An exposed strand poses a double chemical problem for a binder: its backbone needs hydrogen-bond partners in place of water, and the greasy and charged side chains around it need suitable neighbors. The target here, a DUF6843 domain-containing protein from Flavobacteriaceae, presents such a site, bordered by loops and a helix. All structures are computed, and every verdict on binding comes from a prediction about the interface, not a measurement.

Target sequence: MTTEPETFLIPSDFRGRVNIIYDQKCGEEAEFENDRRIYRIPNDGILLTKFEKPAGLIDHKYFLVDSSGTRTELTKMDVRDYNEDYTITKNPNEPPRDSLGIFKWGSLGNATGMNDNGSYSFQEFLVTDYNELGNNSGRKYMNFTQLISEKRTDCE

Starting minibinder, 89 residues: MLVRLEIIVEGGFIRLRNIDPDDEEEIPEEIKNKVLKIIKKFLEDEDDEYTIIIYNKKGEKYLVTLRKNEEGFYAWVLKLKKKNRKEIR

A model of the two together, with the target as the first chain:
């Protein structure tokens, strides 16, 4: 079992759901920087990659990347009092609620077609702030799973 | 073991993802497949909650709770410990 640290490079104006779809034949080539996996997130938030799904918890770093290539690191956000609507109780170290960050990080999963139309493995997180998370407005990407399926089909 | 899952149904797929980012425990594939079958029925039902016990081939018990609300669909899968019935009263 082998796991590598991961770096996520996100377009600076991107907001919303990010999905990395693993084991795709025509996905982006496996890229490393300083022994870290590099995920270059497309503008639509859906990256098809040749990488295999990682085997466990790994060191994650998240950066916004502007048109000049300048990287600005984003913080993983703590959701301590998790509830069904992702509303949290403010804690003394909570950043301002409009602070941009990474939510639902470290989430690995599997998707299965309802009619046995194949399956895929993925990692997902949100690029948003507490205000958008609590209002669910940061989840505006309609048909996101359908977009993933279309990209996978075009990749075949 | 307790695993909490978000169930996302869109585009003809059922997507299951762990809600707890640090949870390294995985639901056995046999149990996951049975949960997916239950989810398919649950999605068609008017009830907003299912609670059911399922078993694997070894006879181990799993409690599955499915819920749907305004925010989405969720599953809780809890592996139950066996009890010695001879020691109870």
């Amino acid at each position: 079992m082998t796991t590598e640290p991961e770096t996520f490079l996100i377009p600076s104006d991107f907001r919303g759901r990010v999905n990395i779809i693993y084991d795709q034949k025509c996905g982006e080539e496996a890229e490393f920087e300083n022994d870290r996996r590099i995920y270059r997130i497309p503008n639509d938030g859906i990256l098809l990659t040749k990488f295999e799904k990682p085997a466990g918890l790994i060191d994650h770093k998240y950066f916004l990347v502007d048109s000049s290539g300048t990287r600005t690191e984003l913080t993983k956000m703590d959701v301590r009092d998790y509830n069904e609507d992702y509303t949290i109780t403010k804690n003394p170290n909570e950043p301002p609620r409009d602070s941009l960050g990474i939510f639902k990080w470290g989430s690995l999963g599997n998707a299965t077609g309802m009619n046995d139309n194949g399956s895929y493995s993925f990692q997902e997180f949100l690029v948003t702030d507490y205000n958008e998370l609590g209002n669910n407005s940061g989840r505006k990407y309609m048909n996101f799973t359908q977009l993933i399926s279309e990209k996978r089909t075009d990749c075949e | 073991m307790l695993v909490r899952l978000e169930i996302i149904v869109e585009g003809g797929f059922i997507r299951l993802r762990n809600i707890d980012p640090d949870d390294e425990e995985e639901i056995p594939e046999e149990i996951k497949n049975k949960v997916l079958k239950i989810i398919k029925k649950f999605l068609e039902d008017e009830d907003d909650e299912y609670t059911i016990i399922i078993y694997n081939k070894k006879g181990e018990k799993y409690l599955v709770t499915l819920r749907k609300n305004e925010e989405g669909f969720y599953a809780w899968v809890l592996k139950l410990k066996k009890k010695n019935r001879k020691e109870i009263r």

In the starting model, the binder's second strand and the preceding loop run along the target, with binder G12, I14 and L16 making backbone hydrogen bonds to target M114, T112 and N110. Each variant is made from, and compared with, the template, meaning the best design so far.

G12L is predicted to destabilize the complex. Binder G12 sits in the loop and pairs with the backbone of target M114, whereas the leucine variant cannot be placed reliably. Glycine may allow a turn geometry that leucine adopts poorly.

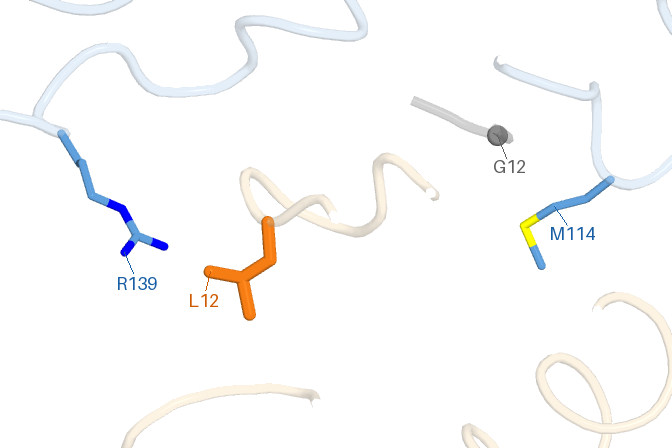
G12L overlaid on the template's pose near target M114 and R139, with the old side chain gray, the new one orange and target residues blue. Here and below, any dashes link polar atoms that lie close in one sampled model; the discussion ignores those that don't recur across predictions.

E10T leaves predicted stability about the same and is not kept. On the binder's first strand, threonine hydrogen-bonds to and rests against target T145, as glutamate does, which may explain the tolerance. The pose shifts, bringing binder I8 and R15 into contact with target Y141.

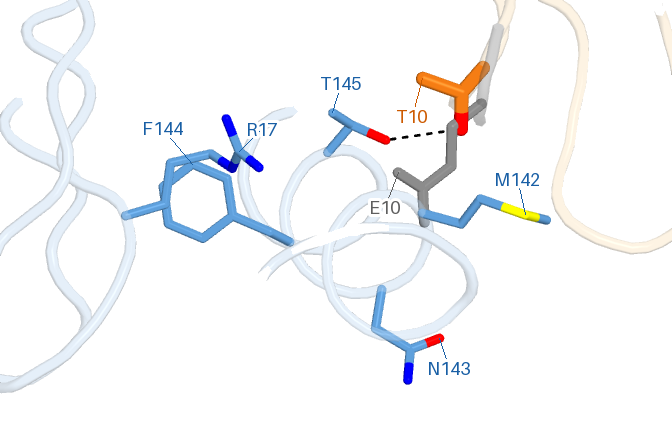
E10T beside target R17, M142 and T145.

E10R is predicted to destabilize the complex. The template's contact with target T145 gives way to an uncertain binding geometry. A long cation may fit poorly here, since target R17 and binder R15 already put positive charge nearby.

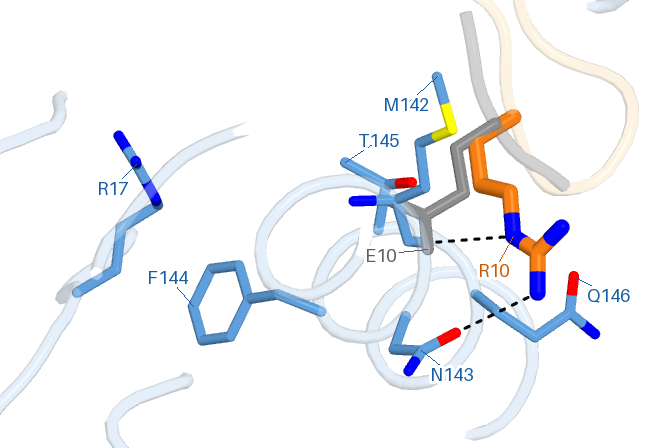
E10R with target R17, T145 and Q146.

D22S is predicted to stabilize the complex, and this variant becomes the template. Aspartate in the binder's first helix only grazes target W105, and serine has no persistent partner, so the benefit is probably indirect. Elsewhere, binder N18 gains hydrogen bonds to the backbone of target G106 and L108, and binder E29 gains a salt bridge to target K53.

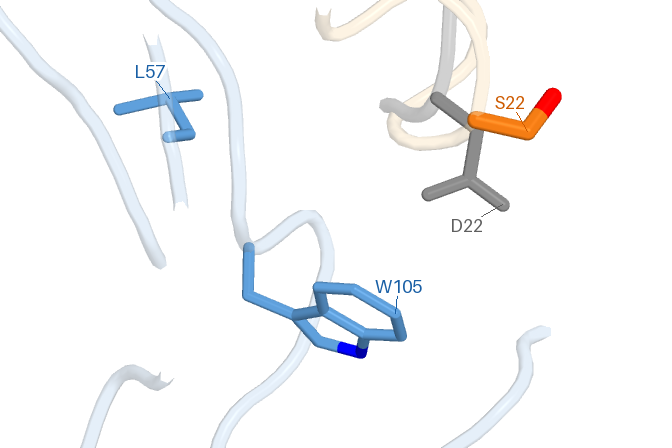
D22S near target L57 and W105.

R15N is predicted to destabilize the complex greatly. From the second strand, binder R15 hydrogen-bonds to target N19 and Y120, lies against A111 and F122, and forms a salt bridge with E124. With asparagine, no dependable pose emerges; a short, neutral amide presumably cannot span these partners.

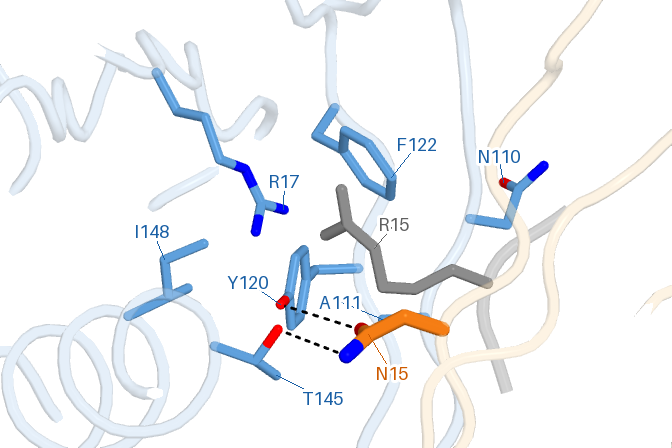
R15N among target A111, Y120 and F122.

For G11Q+N18W+K32D, the prediction is a large destabilization. In the template, binder G11 brushes target T145, binder N18 bonds to target G106 and L108, and binder K32 leans on target N110 near K53. The variant has no clear placement. Lost loop flexibility or tryptophan's bulk could be responsible, but the edits cannot be separated.

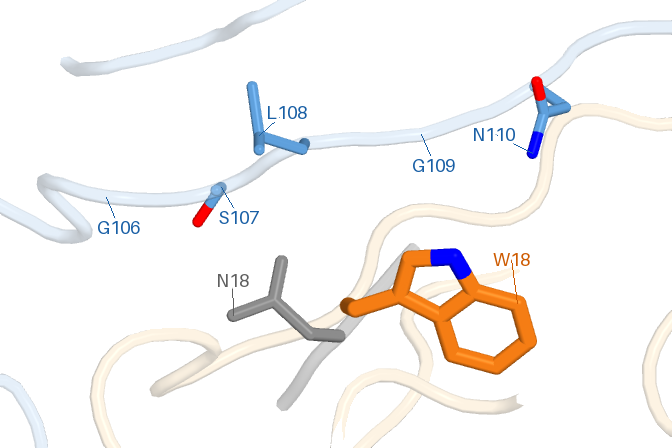
N18W beside target G106, S107 and L108.

V9M makes no appreciable difference to predicted stability, so the template stands. Valine on the first strand only skims target M114, and methionine finds no lasting contact. The side-chain bonds from binder N18 to target G106 and L108 disappear, which suggests that they contribute little.

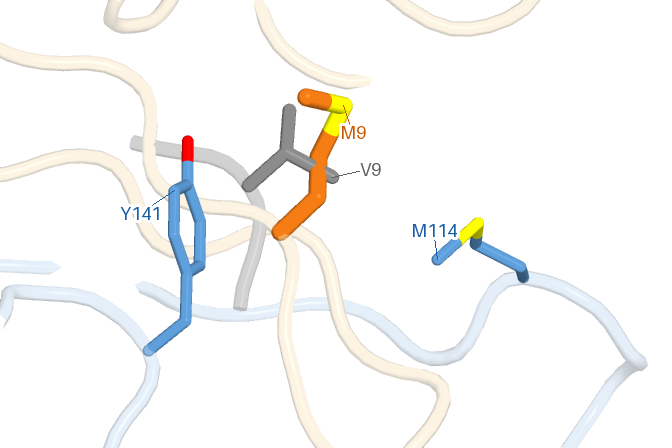
V9M near target M114 and Y141.

R15V+L16F+L36V is predicted to destabilize the complex severely. Valine cannot reproduce the polar contacts of binder R15. The other edits alter binder L16, which pairs with the backbone of target N110, and shorten L36, which covers target N110, A111 and T112 from the second helix. The resulting pose is uncertain, and any of these edits may contribute.

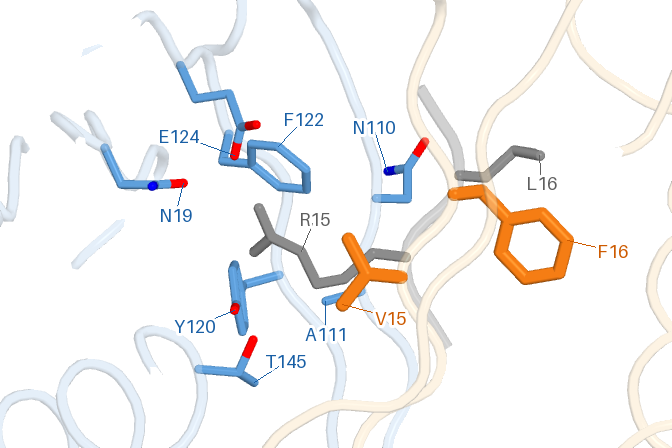
R15V+L16F with target N110, F122 and E124.

With F13N, the complex is predicted to be far less stable. Binder F13, on the second strand, lays its ring over target A111, T112, G113 and Y120, while the asparagine variant does not dock convincingly. This patch seems to need a broad nonpolar face that a small amide lacks.

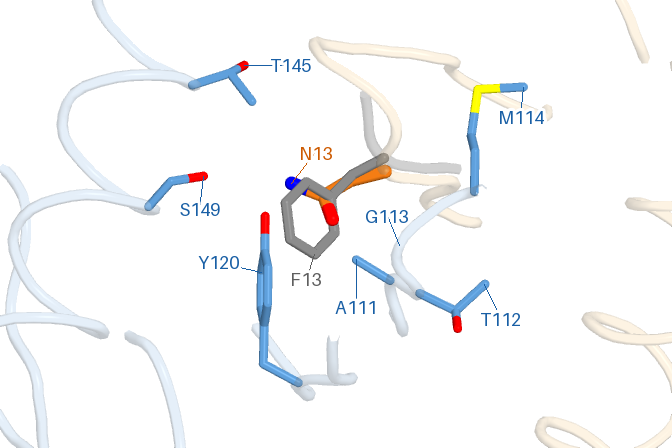
F13N overlaid on the template's pose, with target A111, G113 and Y120.

E6M+F13I+R15I is predicted to destabilize the complex sharply. It removes the charge that pairs binder E6 with target R139, along with the binder's F13 ring and R15 guanidinium, and leaves no trustworthy pose. Isoleucine generally suits strands, but that apparently cannot offset the combined losses.

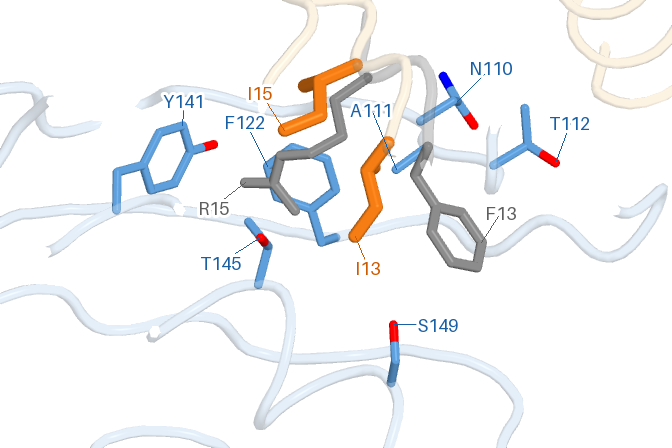
F13I+R15I near target A111, T112 and F122.

R15Y brings a large predicted destabilization. The arginine's contacts give way to an unresolved arrangement. Tyrosine offers bulk and a hydroxyl but cannot form the salt bridge to target E124. Taken with asparagine and the combinations containing valine or isoleucine, this suggests that the position needs both reach and positive charge.

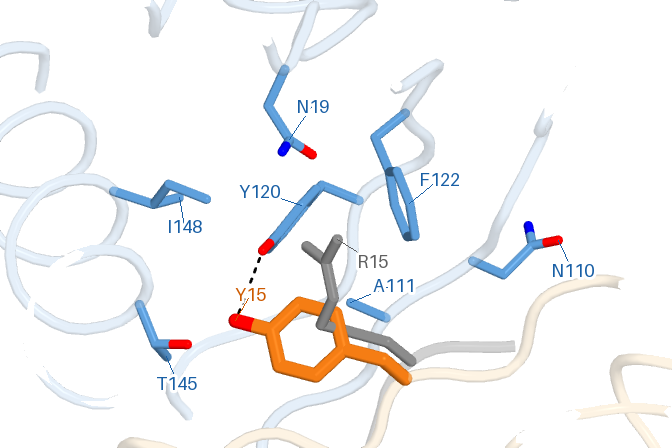
R15Y among target N19, Y120 and F122.

F13L+E29R+L36K is predicted to destabilize the complex strongly. The binder loses its ring at position 13, reverses the charge facing target K53, and puts a cation where L36 meets the target strand. Each is a plausible cost, but with no reliable pose and no isolated edit, their shares are unknown.

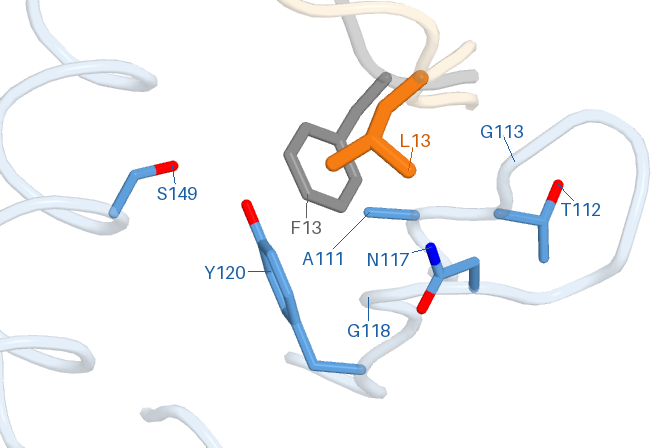
F13L beside target A111, G113 and Y120.

F13Y+R17I+I19R is predicted to stabilize the complex strongly, and all three edits enter the template. Binder Y13 keeps the ring's packing, extends it to target T145, and hydrogen-bonds to target R152. Binder I17 still rests on target F122 but gives up the salt bridge to E124. In the following loop, binder R19 takes over that bridge and bonds to target S107, where isoleucine had no regular partner, though it also inherits the nearby like charge of target K104. Both the added hydroxyl and the relocated charge may help; no variant separates them.

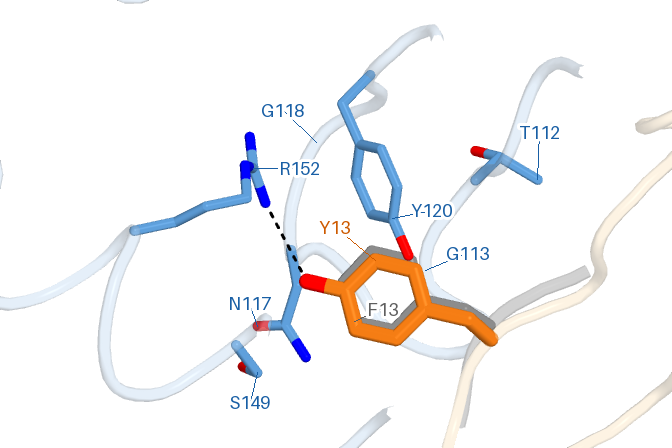
F13Y with target Y120, S149 and R152.

I14V+L16F+E24P is predicted to leave the complex much less stable. Binder positions 14 and 16 retain their backbone bonds to target T112 and N110, and position 24 still just grazes target A55, so local contacts do not explain the result. Binder E29 does lose target K53 and N110, while binder E26 picks up K53, perhaps because proline disturbs the first helix.

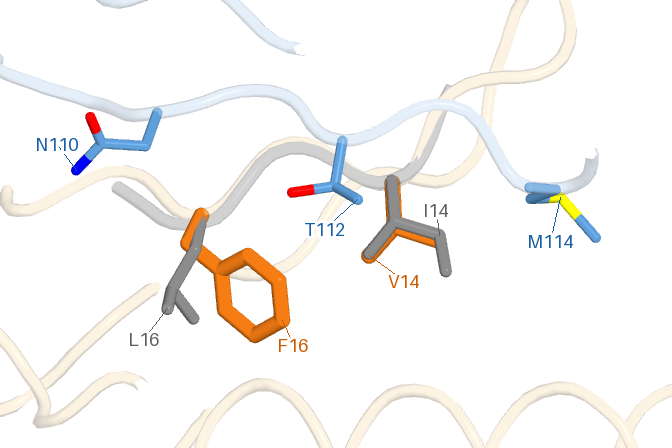
I14V+L16F along target N110, T112 and M114.

G12D+I14V+S22E is predicted to destabilize the complex greatly. In the template, binder G12 and I14 both engage target M114, and binder S22 has no steady partner; the variant's placement is uncertain. Losing glycine is a plausible cause, given G12L, although I14V also appears in the preceding variant.

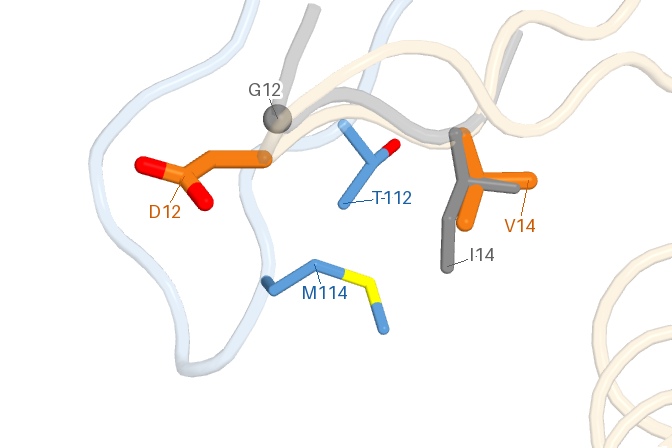
G12D+I14V beside target T112 and M114.

For E10Q+E29D+L43F, predicted stability falls steeply. Binder Q10 loses the template's salt bridge to target R17 and its hydrogen bond to T145, and binder Y13 also loses T145. Binder D29 keeps target K53 but no longer bonds to N110, while binder F43 gains packing against target M114. The losses seem to outweigh that gain, though neutralizing position 10 need not be the cause, since the earlier template tolerates threonine.

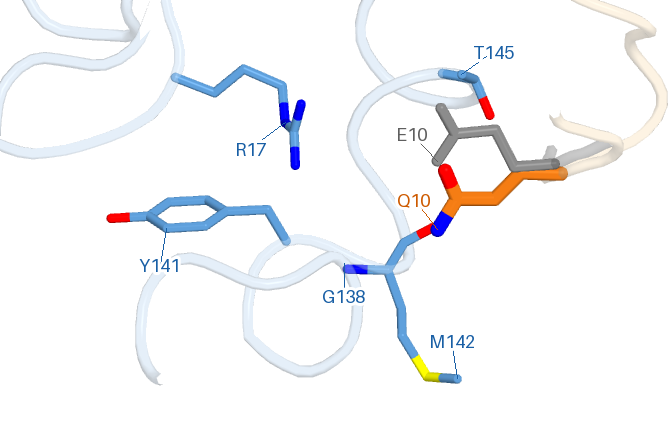
E10Q near target R17, Y141 and T145.

The best design overall is D22S+F13Y+R17I+I19R, predicted to form a far more stable complex than the start, with a confidently modelled interface.

Final sequence: MLVRLEIIVEGGYIRLINRDPSDEEEIPEEIKNKVLKIIKKFLEDEDDEYTIIIYNKKGEKYLVTLRKNEEGFYAWVLKLKKKNRKEIR

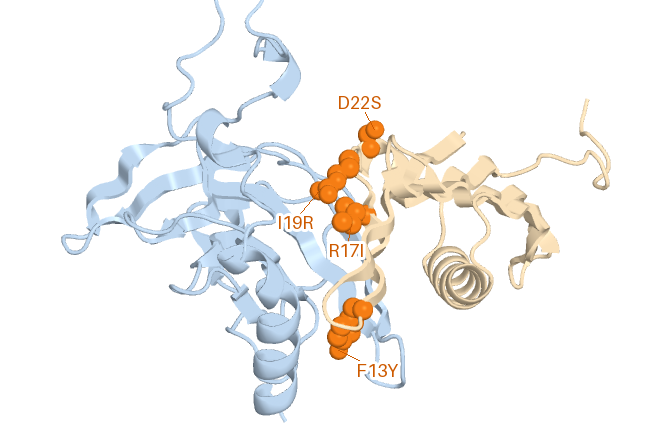
The final complex, with the target pale blue, the binder pale orange and side chains that differ from the start as orange spheres.

The predictions favor a binder whose backbone at positions 12, 14, 16 and 18 pairs with target M114, T112, N110 and L108, with glycine at 12. They favor an aromatic ring at binder 13, where tyrosine can also reach target R152, and arginine at 15 to engage target N19, Y120 and E124. Alongside that tyrosine, the preferred combination has isoleucine at binder 17 against target F122 and arginine at 19 facing target E124.

Around this strand, the favored binder has glutamate or threonine at 10 to bond with target T145, serine rather than aspartate at 22, glutamate at 29 for target K53 and N110, and leucine at 36 over the target strand, although 29 and 36 are tested only in combinations. The models argue against arginine at 10, bulk at 12, loss of the ring at 13, and neutral replacements for the arginine at 15.